Nanobody design against a YHS domain-containing protein

A helical glutamate, carrying its negative charge next to the hydrophobic side chains of a strand, was the most distinctive residue of this binding site. The target was a YHS domain-containing protein from a Chloroflexota bacterium, possibly a single domain of it, and the binder was a nanobody. None of these nanobodies was made or assayed, so all structures and binding effects are predictions.

Target sequence: MIFKDPVCGKYIQRGKAHVVIEYEGVNYFLCCPRCQTEFEHNLKLYARPELGEKTRKLTQVPHHHYN

Starting nanobody: QVKLEESGGGSVQAGGSLRLSCAASGHIYSDDAMGWFRQVPGKEREGVARIRLDINLKWYADSVRDRFTISQDNAKNTVYLQMNSLKLEDTAIYYCTLSSGGEPFTASGPHVWGQGTQVTVSS

Predicted structure:
Amino acid sequence: MIFKDPVCGKYIQRGKAHVVIEYEGVNYFLCCPRCQTEFEHNLKLYARPELGEKTRKLTQVPHHHYN
Amino acid sequence: QVKLEESGGGSVQAGGSLRLSCAASGHIYSDDAMGWFRQVPGKEREGVARIRLDINLKWYADSVRDRFTISQDNAKNTVYLQMNSLKLEDTAIYYCTLSSGGEPFTASGPHVWGQGTQVTVSS
């Protein structure tokens, strides 16, 4: 699966991102430190959920609750 | 003068879990980031996870993003790293770090480093 860097538009293969940023339940994939910095300084411009992937981490806490 | 104290390291079998804690003492800014780097002897320090304290923006290395979760407790000035599904290659010294929120996610970014806590994963 490939992802589009929301800053520069470069396509990134899964496992090849410089860093993954989780913001408001969405993972964004950044190719380099410059794109990382630009993304975090301009979240309103770049953090478009359709460009990311919803977080898929195992959330043990909710189904660990008893009652 | 900020000091960082790590805890929670230790030994675990592959597939197991550990939770690291890092408490900051001293003054930190709301737009600072705290996080974790790790180092295998003979290799460069690498970023693992970082959280920007004011907006809960979280950074992960792609290799750990499905297995590790960074979180914070603002009342205690403490960040946590929940490490699940640990692999042999996760064995390293883990350092808690403090940086300004705009700094790159690289080893030159943090201006405060903890002393490190050993994590050892065995088969």

Residues are numbered sequentially along each chain, without an antibody numbering scheme. In the starting model, the glutamate, target Glu40, accepted a hydrogen bond from binder Trp59. Binder Lys58 and Tyr60 paired backbone to backbone with target Glu22 and Val20, as neighbouring strands do in a sheet. In the binder framework, Asp62 hydrogen-bonded to the backbone of target Gly15, Lys16 and Ala17, and Arg65 formed a salt bridge with target Glu53. The binder's CDR3 loop rested Phe105 against target Val19. Each variant carried one replacement in the binder, made on the best design so far and compared with it.

1. K58T replaced the CDR2 lysine that lay against target Glu22 and hydrogen-bonded to its backbone. The change was predicted to be strongly deleterious, and lysine stayed. The variant could not be placed reliably on the target. Threonine can make the same backbone bond, so the loss probably came from the side chain, whose length and positive charge had suited a neighbouring glutamate.

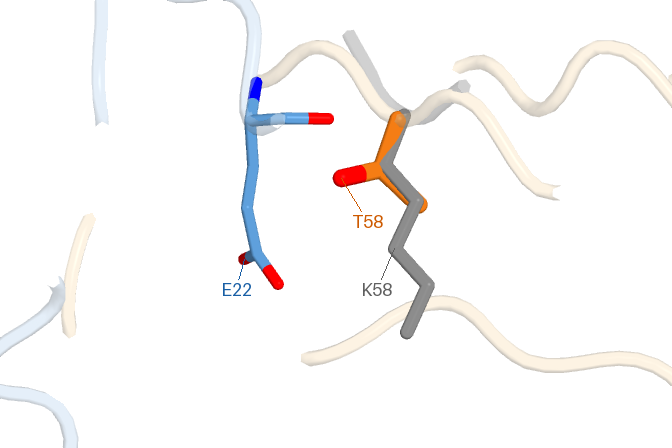
K58T is laid onto the earlier design's pose beside target Glu22, with the old side chain gray, the new one orange and the target residue blue. Each close-up shows one of several predicted models, with close polar atoms joined by dashes; only those that persist from model to model count as bonds in the text.

2. P104E put an acid in place of a CDR3 proline that only grazed target Gln36. It was predicted to be neutral and was not kept. Glu104 settled against target Pro33, a contact that apparently added little or only made up for the lost rigidity of proline.

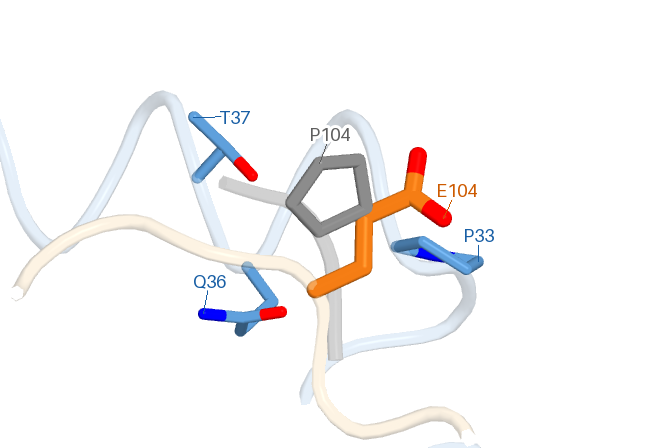
P104E is shown with target Pro33, Gln36 and Thr37.

3. E103T exchanged a CDR3 glutamate, in faint contact with target Gln36 and Glu40, for a short, uncharged residue. Predicted to be strongly beneficial, this variant became the best design so far. Thr103 made a backbone hydrogen bond to target Gln36. Elsewhere, binder Tyr60 met target Glu22, binder Asp66 paired with the backbone of target Leu58, and binder Asn84 touched target Thr59. Removing a negative charge near target Glu40 plausibly relieved repulsion and let the nanobody sit more closely.

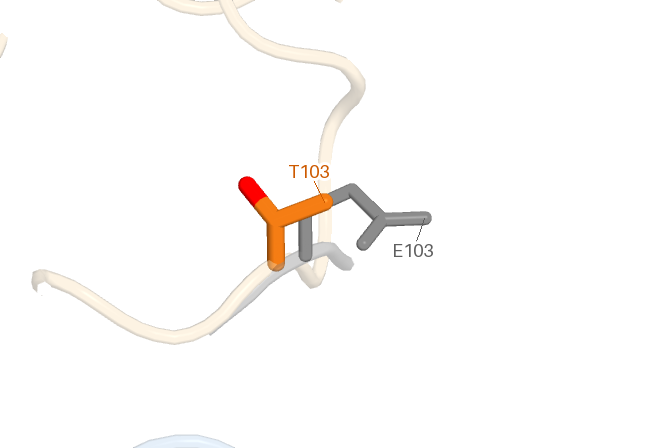
E103T is shown with no target residue close enough to draw.

4. L57I moved the branch point of a CDR2 leucine nestled among target Ile21, Tyr23 and Leu43. The replacement was predicted to be deleterious, so leucine remained. Ile57 kept those neighbours and reached target Glu40, but the nanobody shifted. Binder Arg52 gained a salt bridge with target Glu40 and binder Ile55 met target Leu43, while binder Trp59 lost its packing against target Val19, Ile21 and Gln36. Branching nearer the backbone may have forced a poorer overall fit, even at equal size and similar hydrophobicity.

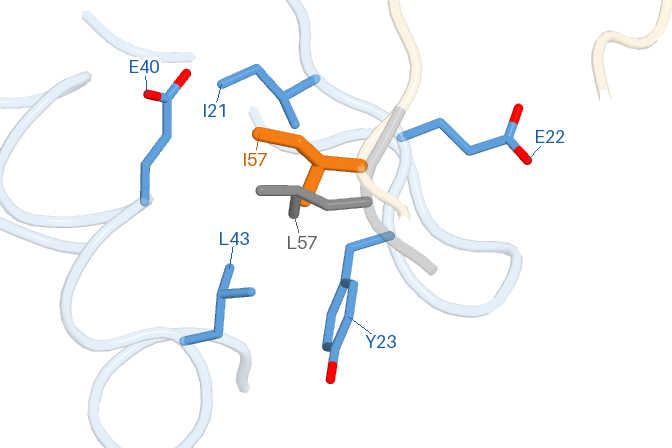
L57I is shown among target Ile21, Glu22, Tyr23, Glu40 and Leu43.

5. F105V shortened the CDR3 phenylalanine that covered target Val19 and made a backbone hydrogen bond to target Gln36. The predicted effect was strongly deleterious, and the variant was dropped. Val105 only brushed target Gln36. Binder Trp59 lost its packing with target Ile21 and Glu40, as did binder Tyr60 with target Glu22. Target Glu40 gained a salt bridge with binder Arg50 and contact with binder Leu57, but these did not compensate. The ring probably helped seat the neighbouring interface as well as making its own contact.

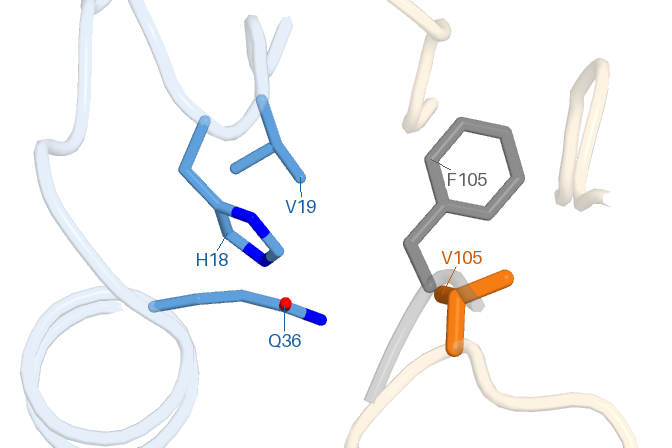
F105V is shown with target His18, Val19 and Gln36.

6. F105T swapped the same ring on target Val19 for a small polar side chain. This too was predicted to be strongly deleterious and was discarded. No dependable binding arrangement emerged. Threonine resembles valine in shape, so it likely shared the short reach while offering even less nonpolar surface.

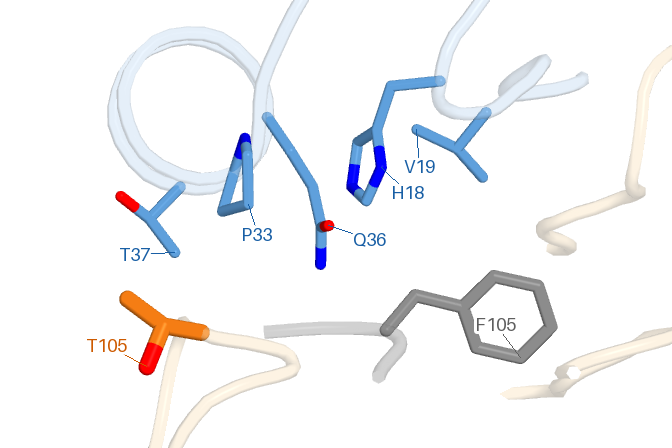
F105T is laid onto the earlier design's pose near target His18, Val19, Pro33, Gln36 and Thr37.

7. G101P replaced a CDR3 glycine that had no lasting contact with the target. It was predicted to be beneficial and joined E103T in the best design so far. Pro101 made no lasting contact either, and binder Asn84 parted from target Thr59, so the contacts did not explain the gain. Proline restricts backbone rotation and may have held the loop nearer its bound shape.

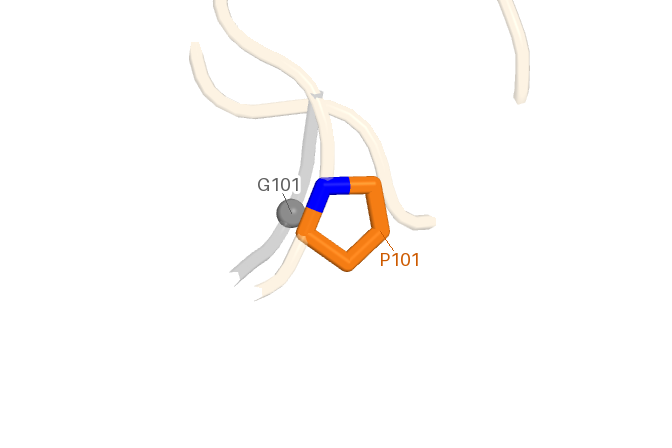
G101P is shown without target residues, none being near enough to draw.

8. P104L put leucine in place of the proline, which by then rested against target Pro33 and Thr37. A deleterious effect was predicted, and proline stayed. Leu104 retained target Pro33 but lost Thr37, and binder Thr103 lost its backbone hydrogen bond to target Gln36. The branched side chain may have nudged the loop away from the helix.

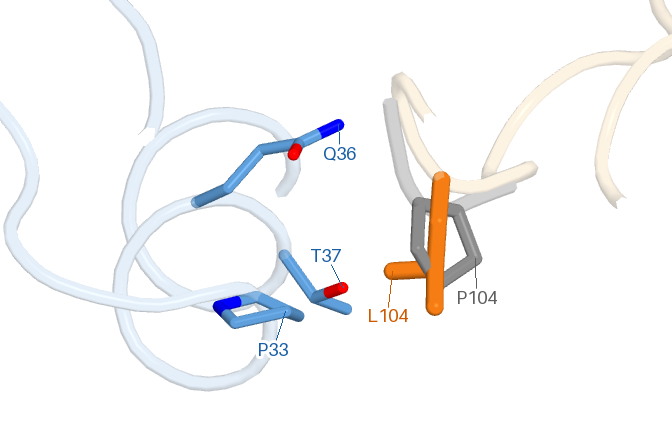
P104L is shown beside target Pro33, Gln36 and Thr37.

9. G102I added a bulky hydrophobic side chain where a CDR3 glycine skimmed target Thr37, Glu40 and His41. The variant was predicted to be strongly deleterious and was set aside. Ile102 did lie against target His41, so an added contact was no guarantee of improvement. The loop may have needed glycine's small size, or backbone angles that other residues adopt poorly.

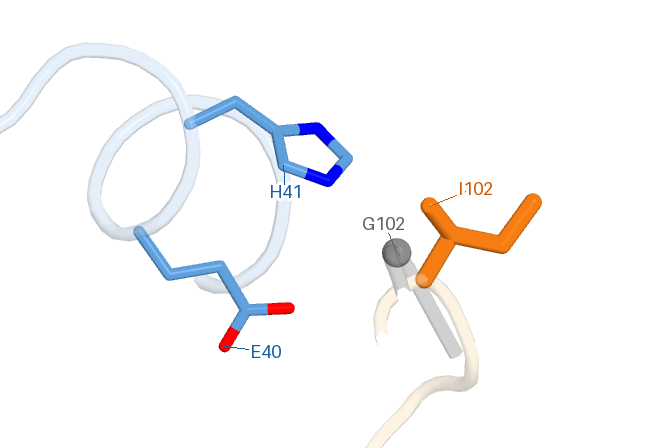
G102I is shown with target Glu40 and His41.

10. F105H placed a smaller, polar ring where phenylalanine contacted target Val19 and Gln36. Histidine was predicted to be strongly deleterious and was not carried forward. The model gave no trustworthy placement of the nanobody. Aromatic character alone seemed insufficient, probably because a valine surface favors a nonpolar partner.

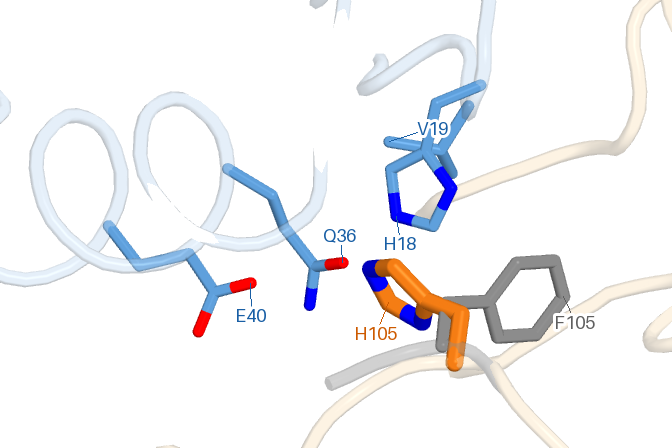
F105H is laid onto the earlier design's pose near target His18, Val19, Gln36 and Glu40.

11. F105W enlarged the ring that lay on target Val19. The prediction was again strongly deleterious, leaving phenylalanine in place. Trp105 still touched target Val19, but the backbone hydrogen bonds from binder positions 103 and 105 to target Gln36 disappeared. Binder Gln72 and Asp73 picked up Asn67 and Tyr66, respectively, at the target's chain end, without making up the loss. The larger ring likely displaced the loop.

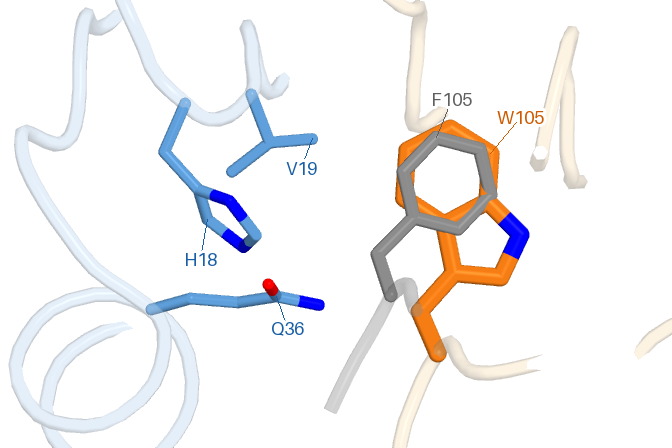
F105W is shown beside target His18, Val19 and Gln36.

12. F105Q substituted a flexible amide for the phenylalanine next to target Val19 and Gln36. It was predicted to be strongly deleterious and was rejected. The position of the nanobody became uncertain, as it had with threonine and histidine. Together, the variants here suggested a need for both hydrophobicity and a closely matched size.

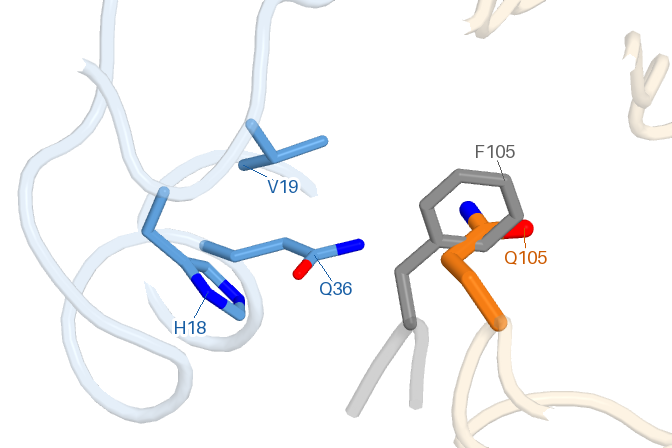
F105Q is shown with target His18, Val19 and Gln36.

13. G102D introduced a short acid at the glycine that passed close to target Thr37, Glu40 and His41. Its predicted effect was strongly deleterious, so glycine was retained. Asp102 both touched and hydrogen-bonded to target His41. Repulsion from target Glu40 may have contributed, but uncharged isoleucine had also fared badly, which made the loss of glycine the simpler shared explanation.

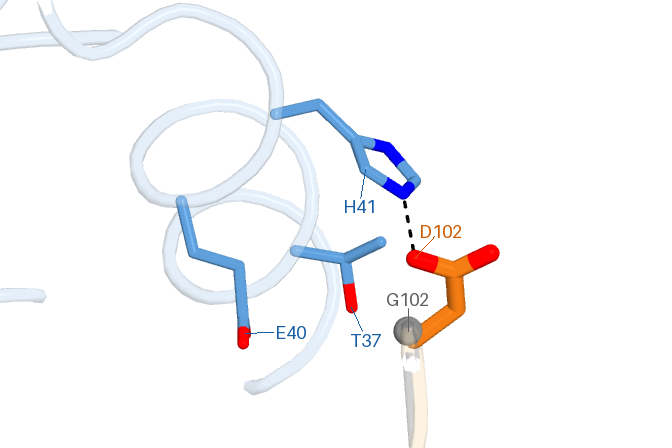
G102D is shown with target Thr37, Glu40 and His41.

14. T103N replaced the threonine that made a backbone hydrogen bond to target Gln36 with another small polar residue. Asparagine was predicted to be strongly deleterious, and threonine stayed. Asn103 lost the bond and made only glancing contact with target Gln36 and Glu40, much like the original glutamate. Charge removal was therefore probably only part of threonine's advantage, and its branched shape may have helped set the backbone.

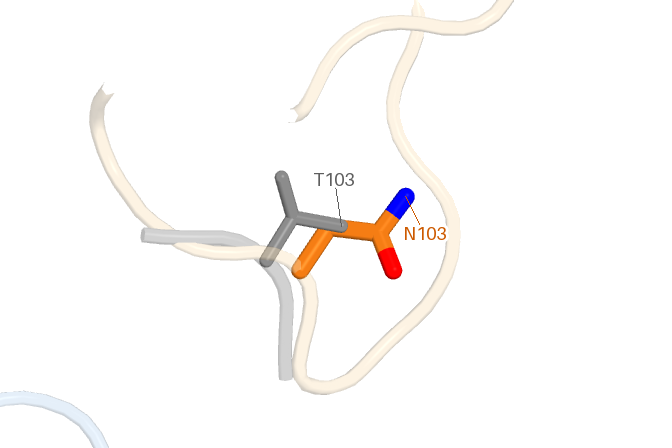
T103N is shown with no target residue within drawing distance.

15. W59D put a small acid in place of the CDR2 tryptophan that spread across target Val19, Ile21, Gln36 and Glu40 and hydrogen-bonded to that glutamate. The replacement was predicted to be strongly beneficial, making W59D/G101P/E103T the best design so far. Asp59 kept its packing only with target Val19 and sat near the like charge of target Glu40, so its own contacts did not explain the result. Around it, however, binder Ile55 reached target Tyr23, binder Leu57 reached target Glu40, and binder Phe105 gained a backbone hydrogen bond to target His18. Removing the bulky ring may have let both loops settle closer, outweighing the repulsion.

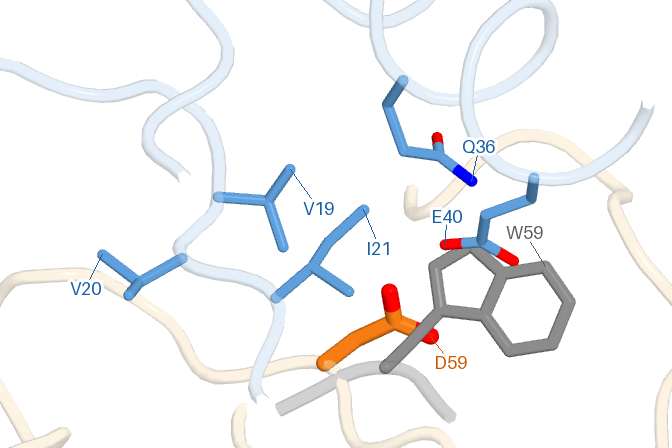
W59D is shown among target Val19, Val20, Ile21, Gln36 and Glu40.

16. P104Y placed a large aromatic residue at the proline, which now leaned on target Thr37. The outcome was predicted to be neutral, and the best design so far was unchanged. Tyr104 contacted both target Pro33 and Thr37, while binder Phe105 lost its backbone bond to target His18. The gain and loss may have roughly cancelled.

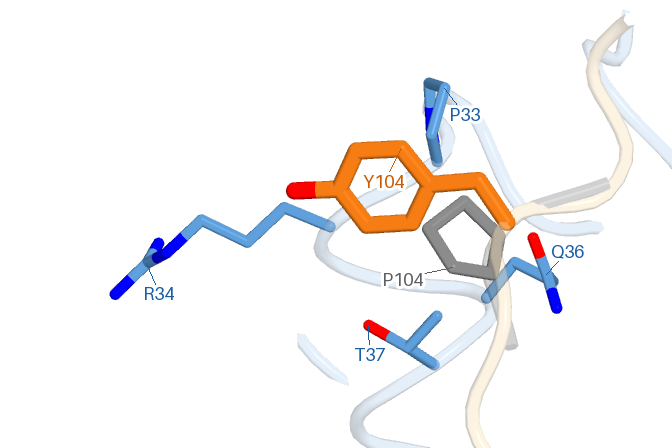
P104Y is shown with target Pro33, Arg34, Gln36 and Thr37.

17. L57K brought a positive charge to the position where leucine lay among target Ile21, Tyr23, Glu40 and Leu43. Lysine was predicted to be strongly deleterious and was not adopted. No reliable complex was modelled. Although target Glu40 offered an opposite charge, the patch was mostly hydrophobic, and stripping water from a lysine there probably cost more than a salt bridge could repay.

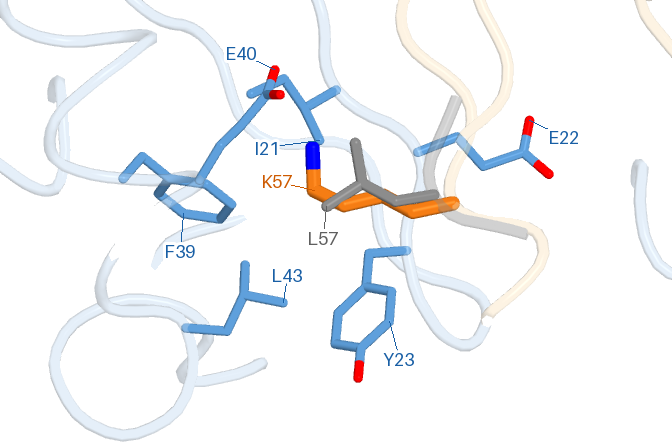
L57K is laid onto the earlier design's pose among target Ile21, Glu22, Tyr23, Phe39, Glu40 and Leu43.

18. P104M exchanged the proline on target Thr37 for a flexible hydrophobic residue. This was predicted to be neutral, and proline was kept. Met104 held target Thr37 and added Pro33. As with glutamate and tyrosine, reaching target Pro33 brought no net gain, which suggested a fairly tolerant position with little to offer.

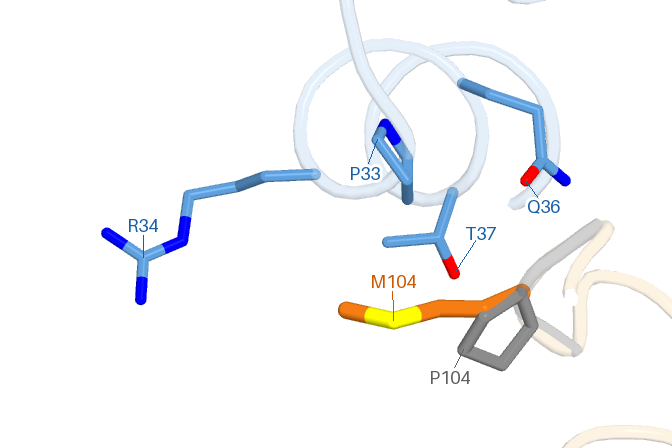
P104M is shown beside target Pro33, Arg34, Gln36 and Thr37.

The best design overall was W59D/G101P/E103T. Together these replacements were predicted to be strongly beneficial relative to the starting nanobody, and the interface was modelled with confidence.

Final nanobody: QVKLEESGGGSVQAGGSLRLSCAASGHIYSDDAMGWFRQVPGKEREGVARIRLDINLKDYADSVRDRFTISQDNAKNTVYLQMNSLKLEDTAIYYCTLSSPGTPFTASGPHVWGQGTQVTVSS

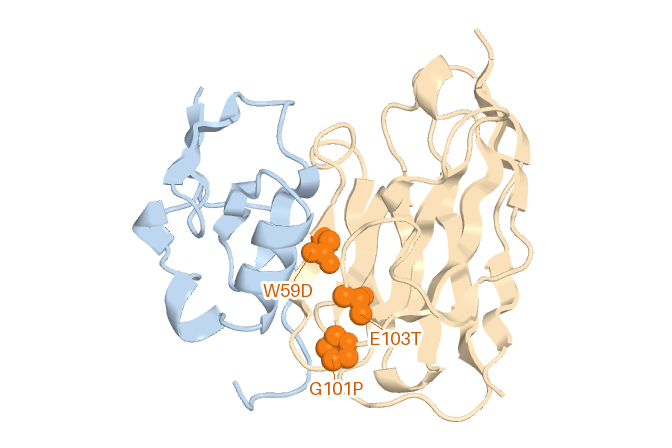
The whole final complex is shown with the target pale blue, the binder pale orange and the side chains changed by W59D/G101P/E103T as orange spheres.

The predictions favored a binder that paired with the target's strand and fitted CDR3 closely against its helix. Binder Lys58 and Tyr60 supplied the backbone pairing, with the long, positive lysine much preferred to threonine beside target Glu22. Binder Asp62 held the target loop from Gly15 to Ala17, and binder Arg50 and Arg65 formed salt bridges with target Glu40 and Glu53, although those binder residues and Tyr60 were never varied.

The hydrophobic contacts called for specific shapes: leucine at binder position 57 against target Ile21, Tyr23 and Leu43, and phenylalanine at binder position 105 against target Val19. At binder position 59, small aspartate was favored over tryptophan, though no variant separated size from charge. In CDR3, the predictions preferred Pro101, Gly102 and Thr103, probably for a loop shape that allowed backbone hydrogen bonds to target Gln36 and His18. Binder position 104 accepted glutamate, tyrosine or methionine without gain, but did worse with leucine.

The predictions argued against a positive charge or altered branching at binder position 57, added side chains at 102, glutamate or asparagine at 103, and smaller, larger or more polar residues at 105. Against this target, the fit of the whole binding surface appeared to matter more than any contact a single side chain could add.